# Fitting a minibinder to a WH2 domain-containing protein

How can a small helical binder cover nonpolar side chains while also satisfying the charged groups beside them? That is the problem posed by this site on a WH2 domain-containing protein from Agaricomycetes. All structures and binding effects here are computed, not measured, and may be mistaken.

Target sequence: MPSKLAFLQALIIELGLYTSMPSLPNSLRAAKAVLKSQVFLNVRDYLAVRQQGVDALREVMHPSRSALMREIRGGKKAPRKTVKDRGLDVLLVTCYR

Starting binder: DDDFDIEEVAEIIIRAKRAFRHAMPKFPKTGSPSQVAKMKEEYDEVIKKLSKSLKKERKKKLQ

Predicted complex (target, then binder):
Amino acid sequence: MPSKLAFLQALIIELGLYTSMPSLPNSLRAAKAVLKSQVFLNVRDYLAVRQQGVDALREVMHPSRSALMREIRGGKKAPRKTVKDRGLDVLLVTCYR
Amino acid sequence: DDDFDIEEVAEIIIRAKRAFRHAMPKFPKTGSPSQVAKMKEEYDEVIKKLSKSLKKERKKKLQ
């Protein structure tokens, strides 16, 4: 049974955030907070681009949550089941505005 | 007890190693030597935990 915390810590490293922080977050709440506050990335783009490395991932990131939400409301989104099954639901934004 | 895809764990190990290798030449410019050593230890522990979990899950499938 894989550690959820370790998976999120690895995602933080993959997305290039690790070099800008004093240490990896050591709880699920802290790891989720880092990802939700600093990463605005459509899961469709992540899945399409992640094999190309961190520079490619940075190119598809949005500068803000609002920019990401605008893209998602325009219809560009991954199926929710696929996102959850892959453990990437931390990257989802809530569309209740 | 999570519904994590075992393949996703195996793949993120590969991608995290690639990202860390990409970042390593930049560490001396962004942090002190002791900070770099600490970050490498944290990275190693993450990879170790995921690798152990992956090995356990694969062994279960063989039984």

Each candidate is made from the best design so far, called the baseline, and compared with it.

## E11D and E42Q

Q: Binder Glu11 grazes target Gln51, while binder Glu42 hydrogen-bonds to target Tyr18 and the Leu24 backbone. Is the E11D/E42Q candidate predicted to bind more strongly?

A: No, it appears comparable, so the baseline stays. Asp11 makes no lasting contact. Gln42 keeps both bonds, suggesting they need no charge.

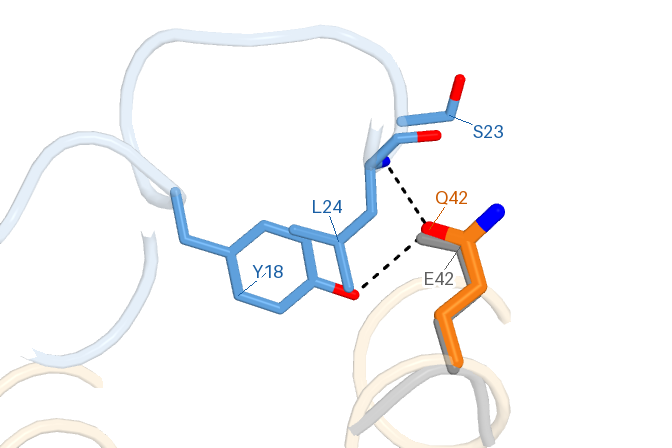
E42Q beside target Tyr18, Ser23 and Leu24, with the old side chain gray, the new one orange and target residues blue. Dashes in these pictures mark polar contacts in a single prediction; a bond that most other predictions lack is treated as absent in the text.

## E8W and F20L

Q: Binder Glu8 forms salt bridges with target Arg50 and Arg86, and binder Phe20 rests against target Tyr18. What happens with E8W and F20L?

A: Predicted binding deteriorates sharply. Trp8 touches both arginines plus target Phe7, Tyr46 and Leu47, but cannot form salt bridges. Leu20 only brushes target Ile13. Lost charge pairing, lost aromatic packing or both could be responsible.

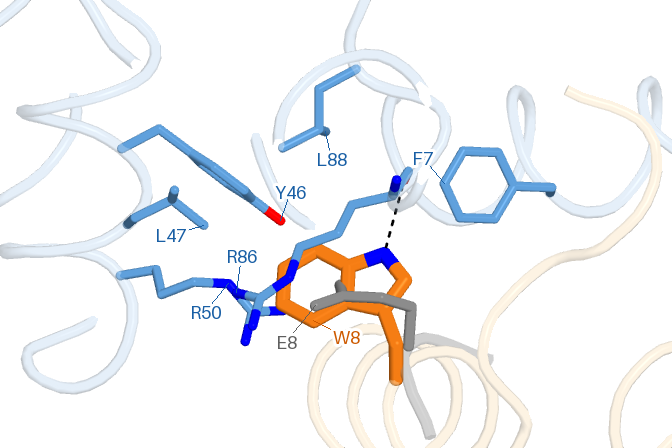
E8W among target Phe7, Tyr46, Leu47, Arg50 and Arg86.

## D1P

Q: Binder Asp1 lightly touches target Met1. With D1P, would the binder hold on more firmly?

A: No, the modelled hold is about the same. Pro1 finds no steady partner.

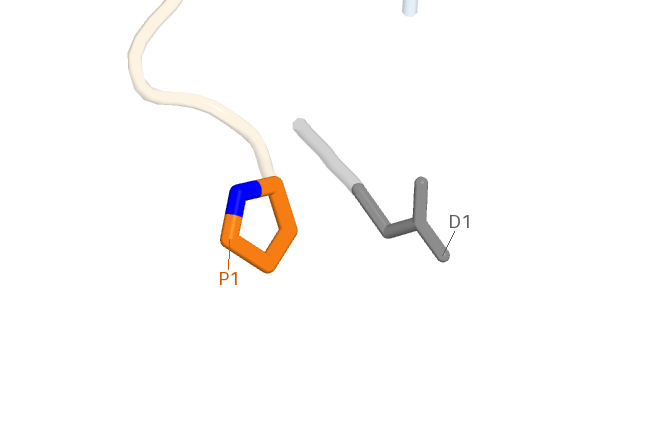
D1P, with the old binder overlaid on the new pose.

## M39I

Q: Binder Met39 lies against target Tyr18 and hydrogen-bonds to it through its own backbone. Is M39I predicted to strengthen binding?

A: No, binding appears far weaker. Ile39 loses these contacts and the binder shifts. A shorter, branched side chain probably cannot match methionine's flexible reach.

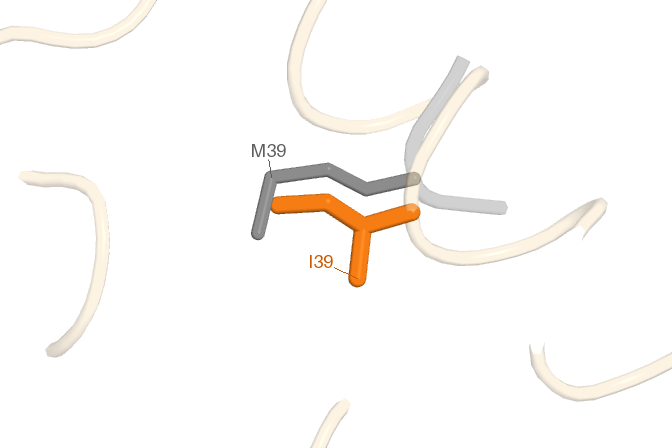
M39I, with the old binder overlaid on the new pose.

## L50Q

Q: Binder Leu50, in the second helix, covers target Ala6 and Phe7. What does L50Q do to binding?

A: Predicted binding falls steeply, and no reliable pose emerges. A polar amide probably suits this nonpolar patch poorly.

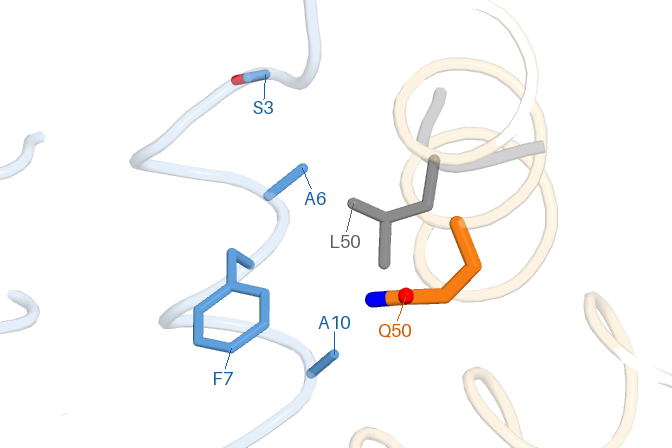
L50Q placed on the earlier pose, near target Ser3, Ala6, Phe7 and Ala10.

## D1S

Q: If D1S replaced binder Asp1, which grazes target Met1, would the hold be firmer?

A: Yes, it is predicted to be firmer, and this becomes the baseline. Ser1 has no steady partner, and binder Glu57 stops packing against target Met1. The contacts do not explain the gain, nor does charge removal alone, which proline also achieves.

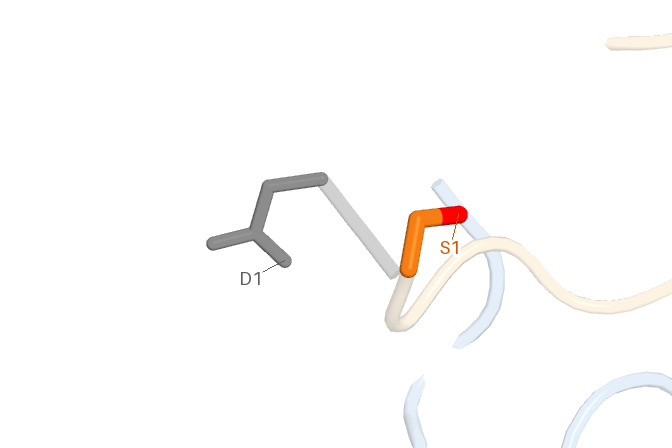
D1S, with the old binder overlaid on the new pose.

## E11N and F20K

Q: Binder Glu11 skims target Gln51, and binder Phe20 meets target Tyr18. Is the E11N/F20K candidate predicted to bind more strongly?

A: No, it appears weaker. Asn11 has no stable contact, and Lys20 merely grazes target Ile13. Binder Ala23 and Phe27 now touch Tyr18, but binder Met39 loses its hydrogen bond there. Both replacements of Phe20 hint that its ring matters, though neither is tested alone.

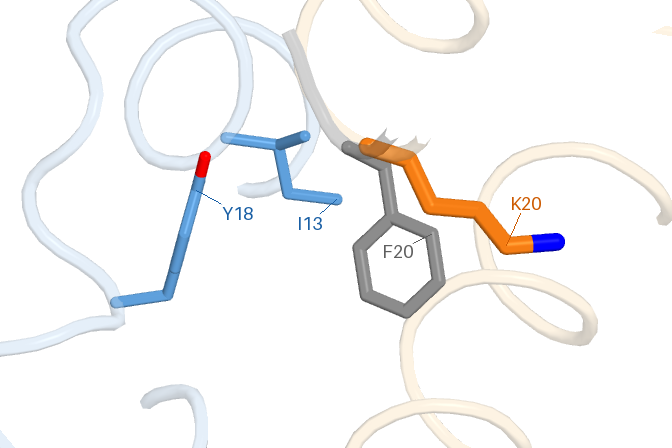
F20K near target Ile13 and Tyr18.

## V9N and H22Q

Q: In the first helix, binder Val9 brushes target Pro2, and binder His22 leans on target Val54. What happens with V9N and H22Q?

A: Predicted binding improves, and both join D1S in the baseline. Asn9 packs against target Phe7, which binder Phe4 releases, and binder Asp5 reaches target Arg86. Gln22 only skims Val54. The rearrangement may help, but neither substitution can be credited separately.

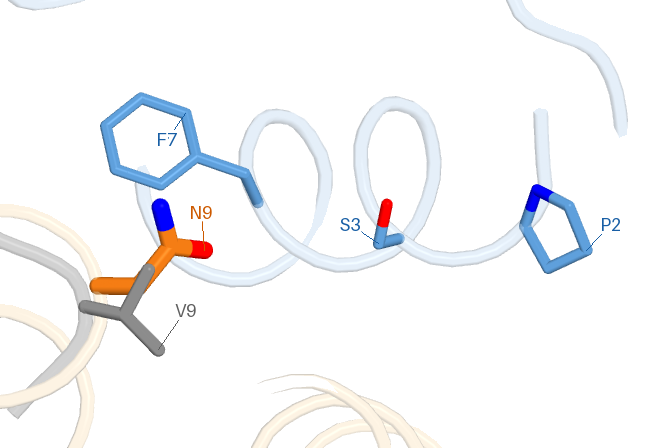
V9N near target Pro2, Ser3 and Phe7.

## Y43N

Q: Binder Tyr43 only just reaches target Ile13 and Tyr18. Would Y43N give a firmer grip?

A: No, the computed grip is far weaker, with no dependable pose. The ring may support the binder's own packing, which its slight target contacts would not reveal.

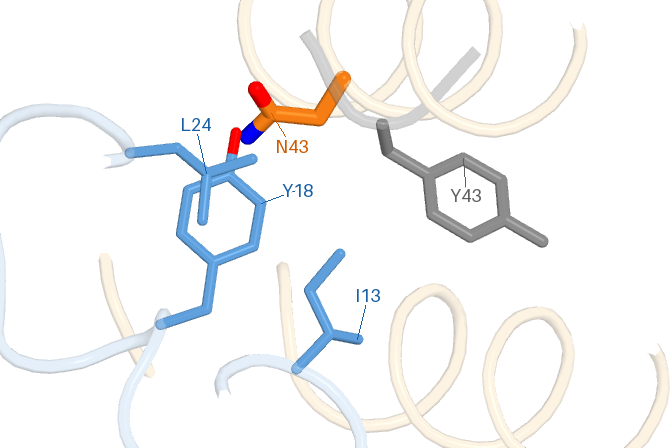
Y43N placed on the earlier pose, near target Ile13, Tyr18 and Leu24.

## F4M and E42Q

Q: Binder Phe4 now rests on target Ser3, while binder Glu42 bonds to target Tyr18 and Leu24. Are F4M and E42Q predicted to strengthen binding?

A: No, it appears weaker. Gln42 keeps its bonds, Met4 grazes target Arg86, and binder Asp5 and Asn9 lose their packing. A disturbed N-terminal loop is a plausible cause.

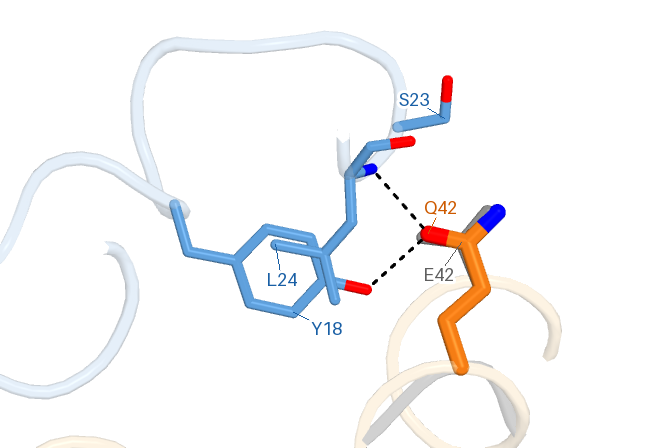
E42Q beside target Tyr18, Ser23 and Leu24.

## K49E

Q: Binder Lys49 makes slight contact with target Ala6. What happens when K49E reverses its charge?

A: Predicted binding deteriorates greatly, leaving the pose uncertain. So slight a contact cannot explain this, though altered electrostatics might.

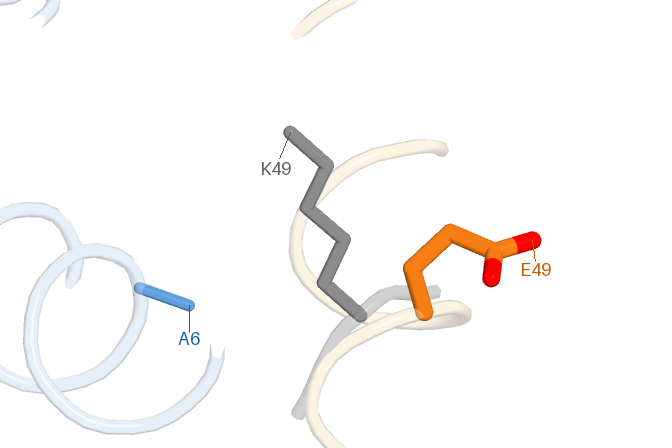
K49E placed on the earlier pose, near target Ala6.

## F4M

Q: Binder Phe4 sits in the loop against target Ser3. With F4M alone, would the binder hold more firmly?

A: No, far less firmly in the prediction. Met4 brushes target Asp85 and Arg86, the pose moves, and binder Asp5 and Asn9 lose their packing. The ring may help organize this loop.

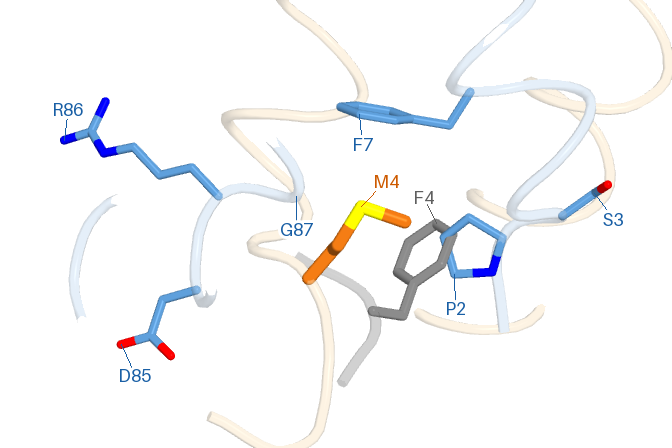
F4M near target Ser3, Phe7, Asp85 and Arg86.

## A16T

Q: Binder Ala16 nestles against target Ala10. Is the A16T candidate predicted to bind more strongly?

A: No, it appears much weaker. Thr16 touches target Ala10 and Ile13, but the pose shifts and binder Ile12 leaves Ala10. There is probably too little room for a branched side chain.

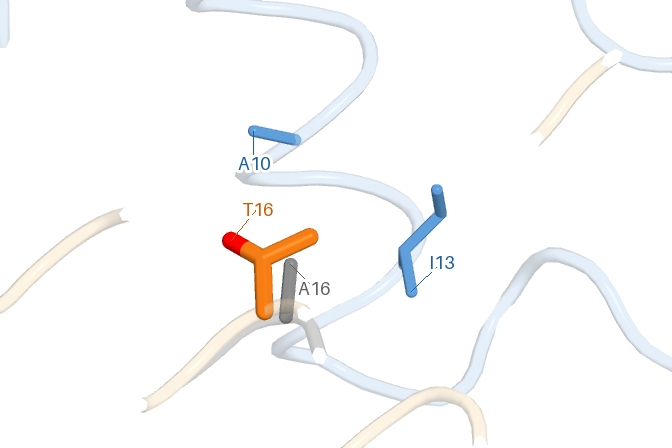
A16T beside target Ala10 and Ile13.

## D2V and K49E

Q: Binder Asp2 has no steady partner, and binder Lys49 grazes target Ala6. What happens with D2V and K49E?

A: Predicted binding deteriorates. Val2 stays unengaged and Glu49 still grazes Ala6, while binder Asp5 and Asn9 lose their packing. K49E is the likelier cause, given its effect alone.

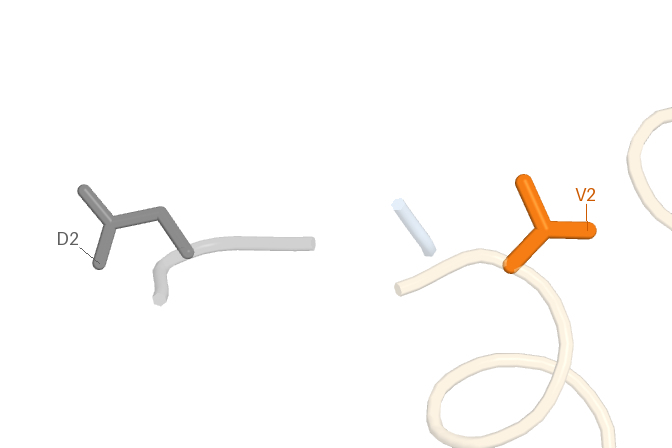
D2V, with the old binder overlaid on the new pose.

## Q35R

Q: Binder Gln35 skims Met21 and Pro22 in a target loop. Would Q35R tighten the hold?

A: No, the modelled hold is much looser. Arg35 finds no lasting partner and the binder moves, perhaps because of the added length or positive charge.

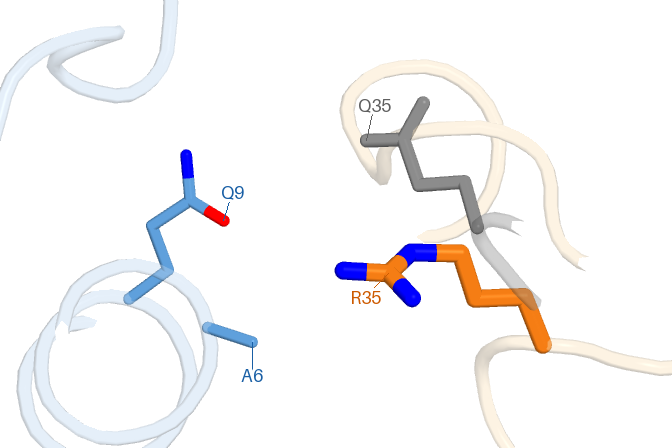
Q35R with target Ala6 and Gln9, the old binder overlaid on the new pose.

## M39I on the current baseline

Q: Binder Met39 still packs against and bonds to target Tyr18. Is M39I predicted to strengthen binding in this setting?

A: No, it again appears far weaker, now without a trustworthy pose. This supports the inference that methionine's shape matters.

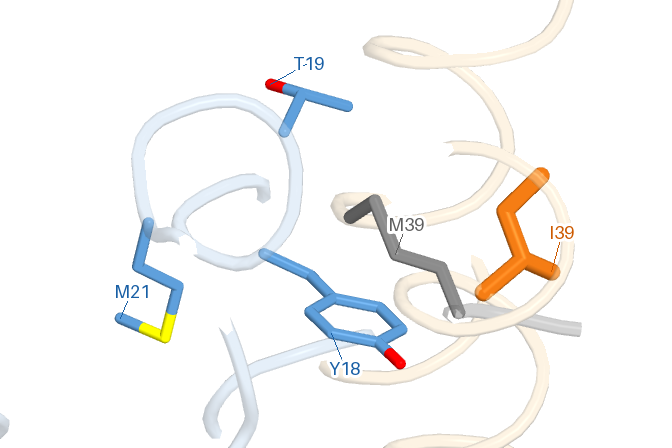
M39I placed on the earlier pose, near target Tyr18, Thr19 and Met21.

## K26E and E42Q

Q: Binder Lys26 has no stable target contact, while binder Glu42 engages target Tyr18, Ser23 and Leu24. What happens with K26E and E42Q?

A: Predicted binding stays level, and neither is kept. Glu26 remains unengaged and Gln42 preserves both hydrogen bonds, again suggesting that an amide suffices.

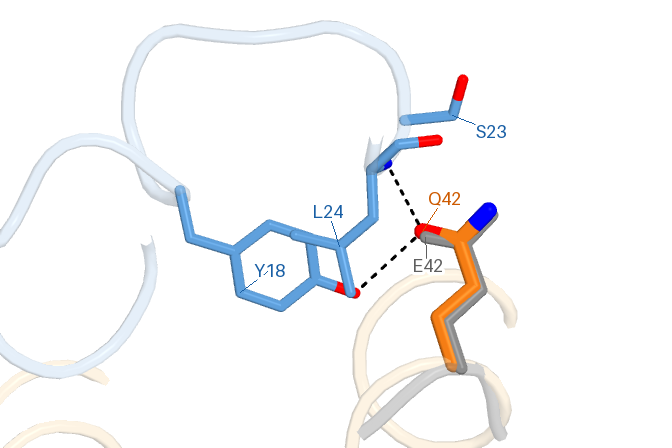
E42Q beside target Tyr18, Ser23 and Leu24.

## D3E and Q35E

Q: Binder Asp3 brushes target Asp85, and binder Gln35 brushes target Met21 and Pro22. Would D3E with Q35E hold more firmly?

A: No, the predicted hold is similar, so the baseline stands. Neither glutamate makes steady contact, so those light touches seem dispensable.

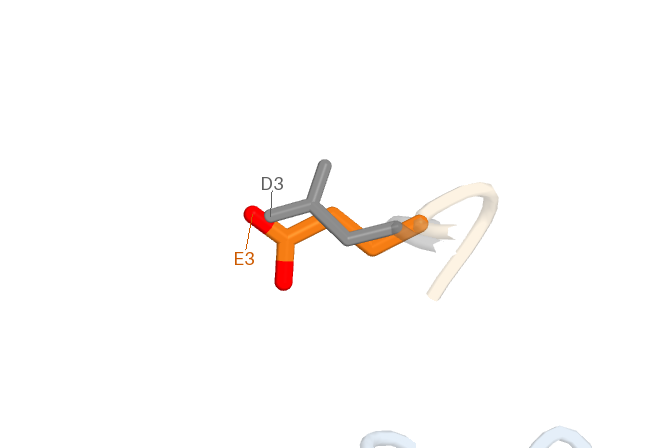
D3E, with no target residue close enough to draw.

## R15G and A23S

Q: Binder Arg15 forms a salt bridge with target Glu14 and a hydrogen bond with target Tyr46, despite nearby target Arg50. Binder Ala23 grazes target Thr19. Are R15G and A23S predicted to strengthen binding?

A: No, it appears far weaker. Ser23 gains a hydrogen bond to target Tyr18, but Gly15 keeps neither arginine bond, and binder Glu8 loses its bridge to Arg50. Those losses, and glycine's tendency to loosen helices, may outweigh the gain, although neither substitution is isolated.

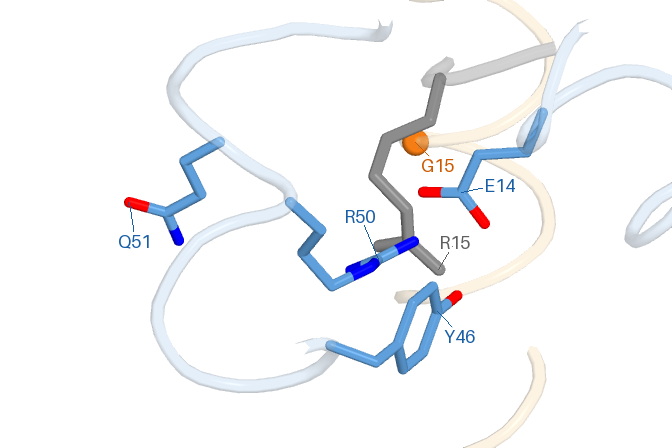
R15G near target Glu14, Tyr46, Arg50 and Gln51.

## The resulting design

The best design carries D1S, V9N and H22Q. It is predicted to bind better than the starting binder, with a confidently modelled interface.

Final sequence: SDDFDIEENAEIIIRAKRAFRQAMPKFPKTGSPSQVAKMKEEYDEVIKKLSKSLKKERKKKLQ

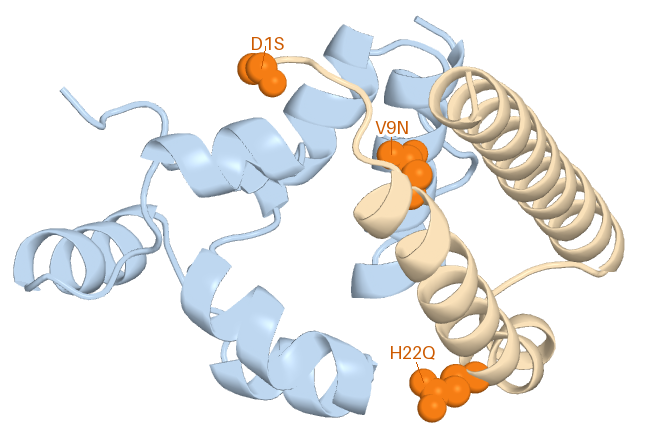
The final complex, with the target pale blue, the binder pale orange and the substituted side chains as orange spheres.

## What this target wants

The predictions favor a nonpolar center, with binder Ile12, Val46, Leu50 and a small Ala16 covering the target helix around Ala6, Phe7 and Ala10. Target Tyr18 appears best served by the binder's aromatic Phe20, flexible Met39 and a hydrogen-bonding glutamate or glutamine at position 42. Complementary charges complete the interface: binder Glu8 pairs with target Arg50 and Arg86, and binder Arg15 with target Glu14.

Elsewhere on the binder, the predictions favor Ser1, Asn9 together with Gln22, and keeping Phe4, Tyr43 and Lys49 despite their modest contacts. They disfavor branching close to the backbone at 16 or 39, a polar amide at 50, arginine at 35 and glutamate at 49.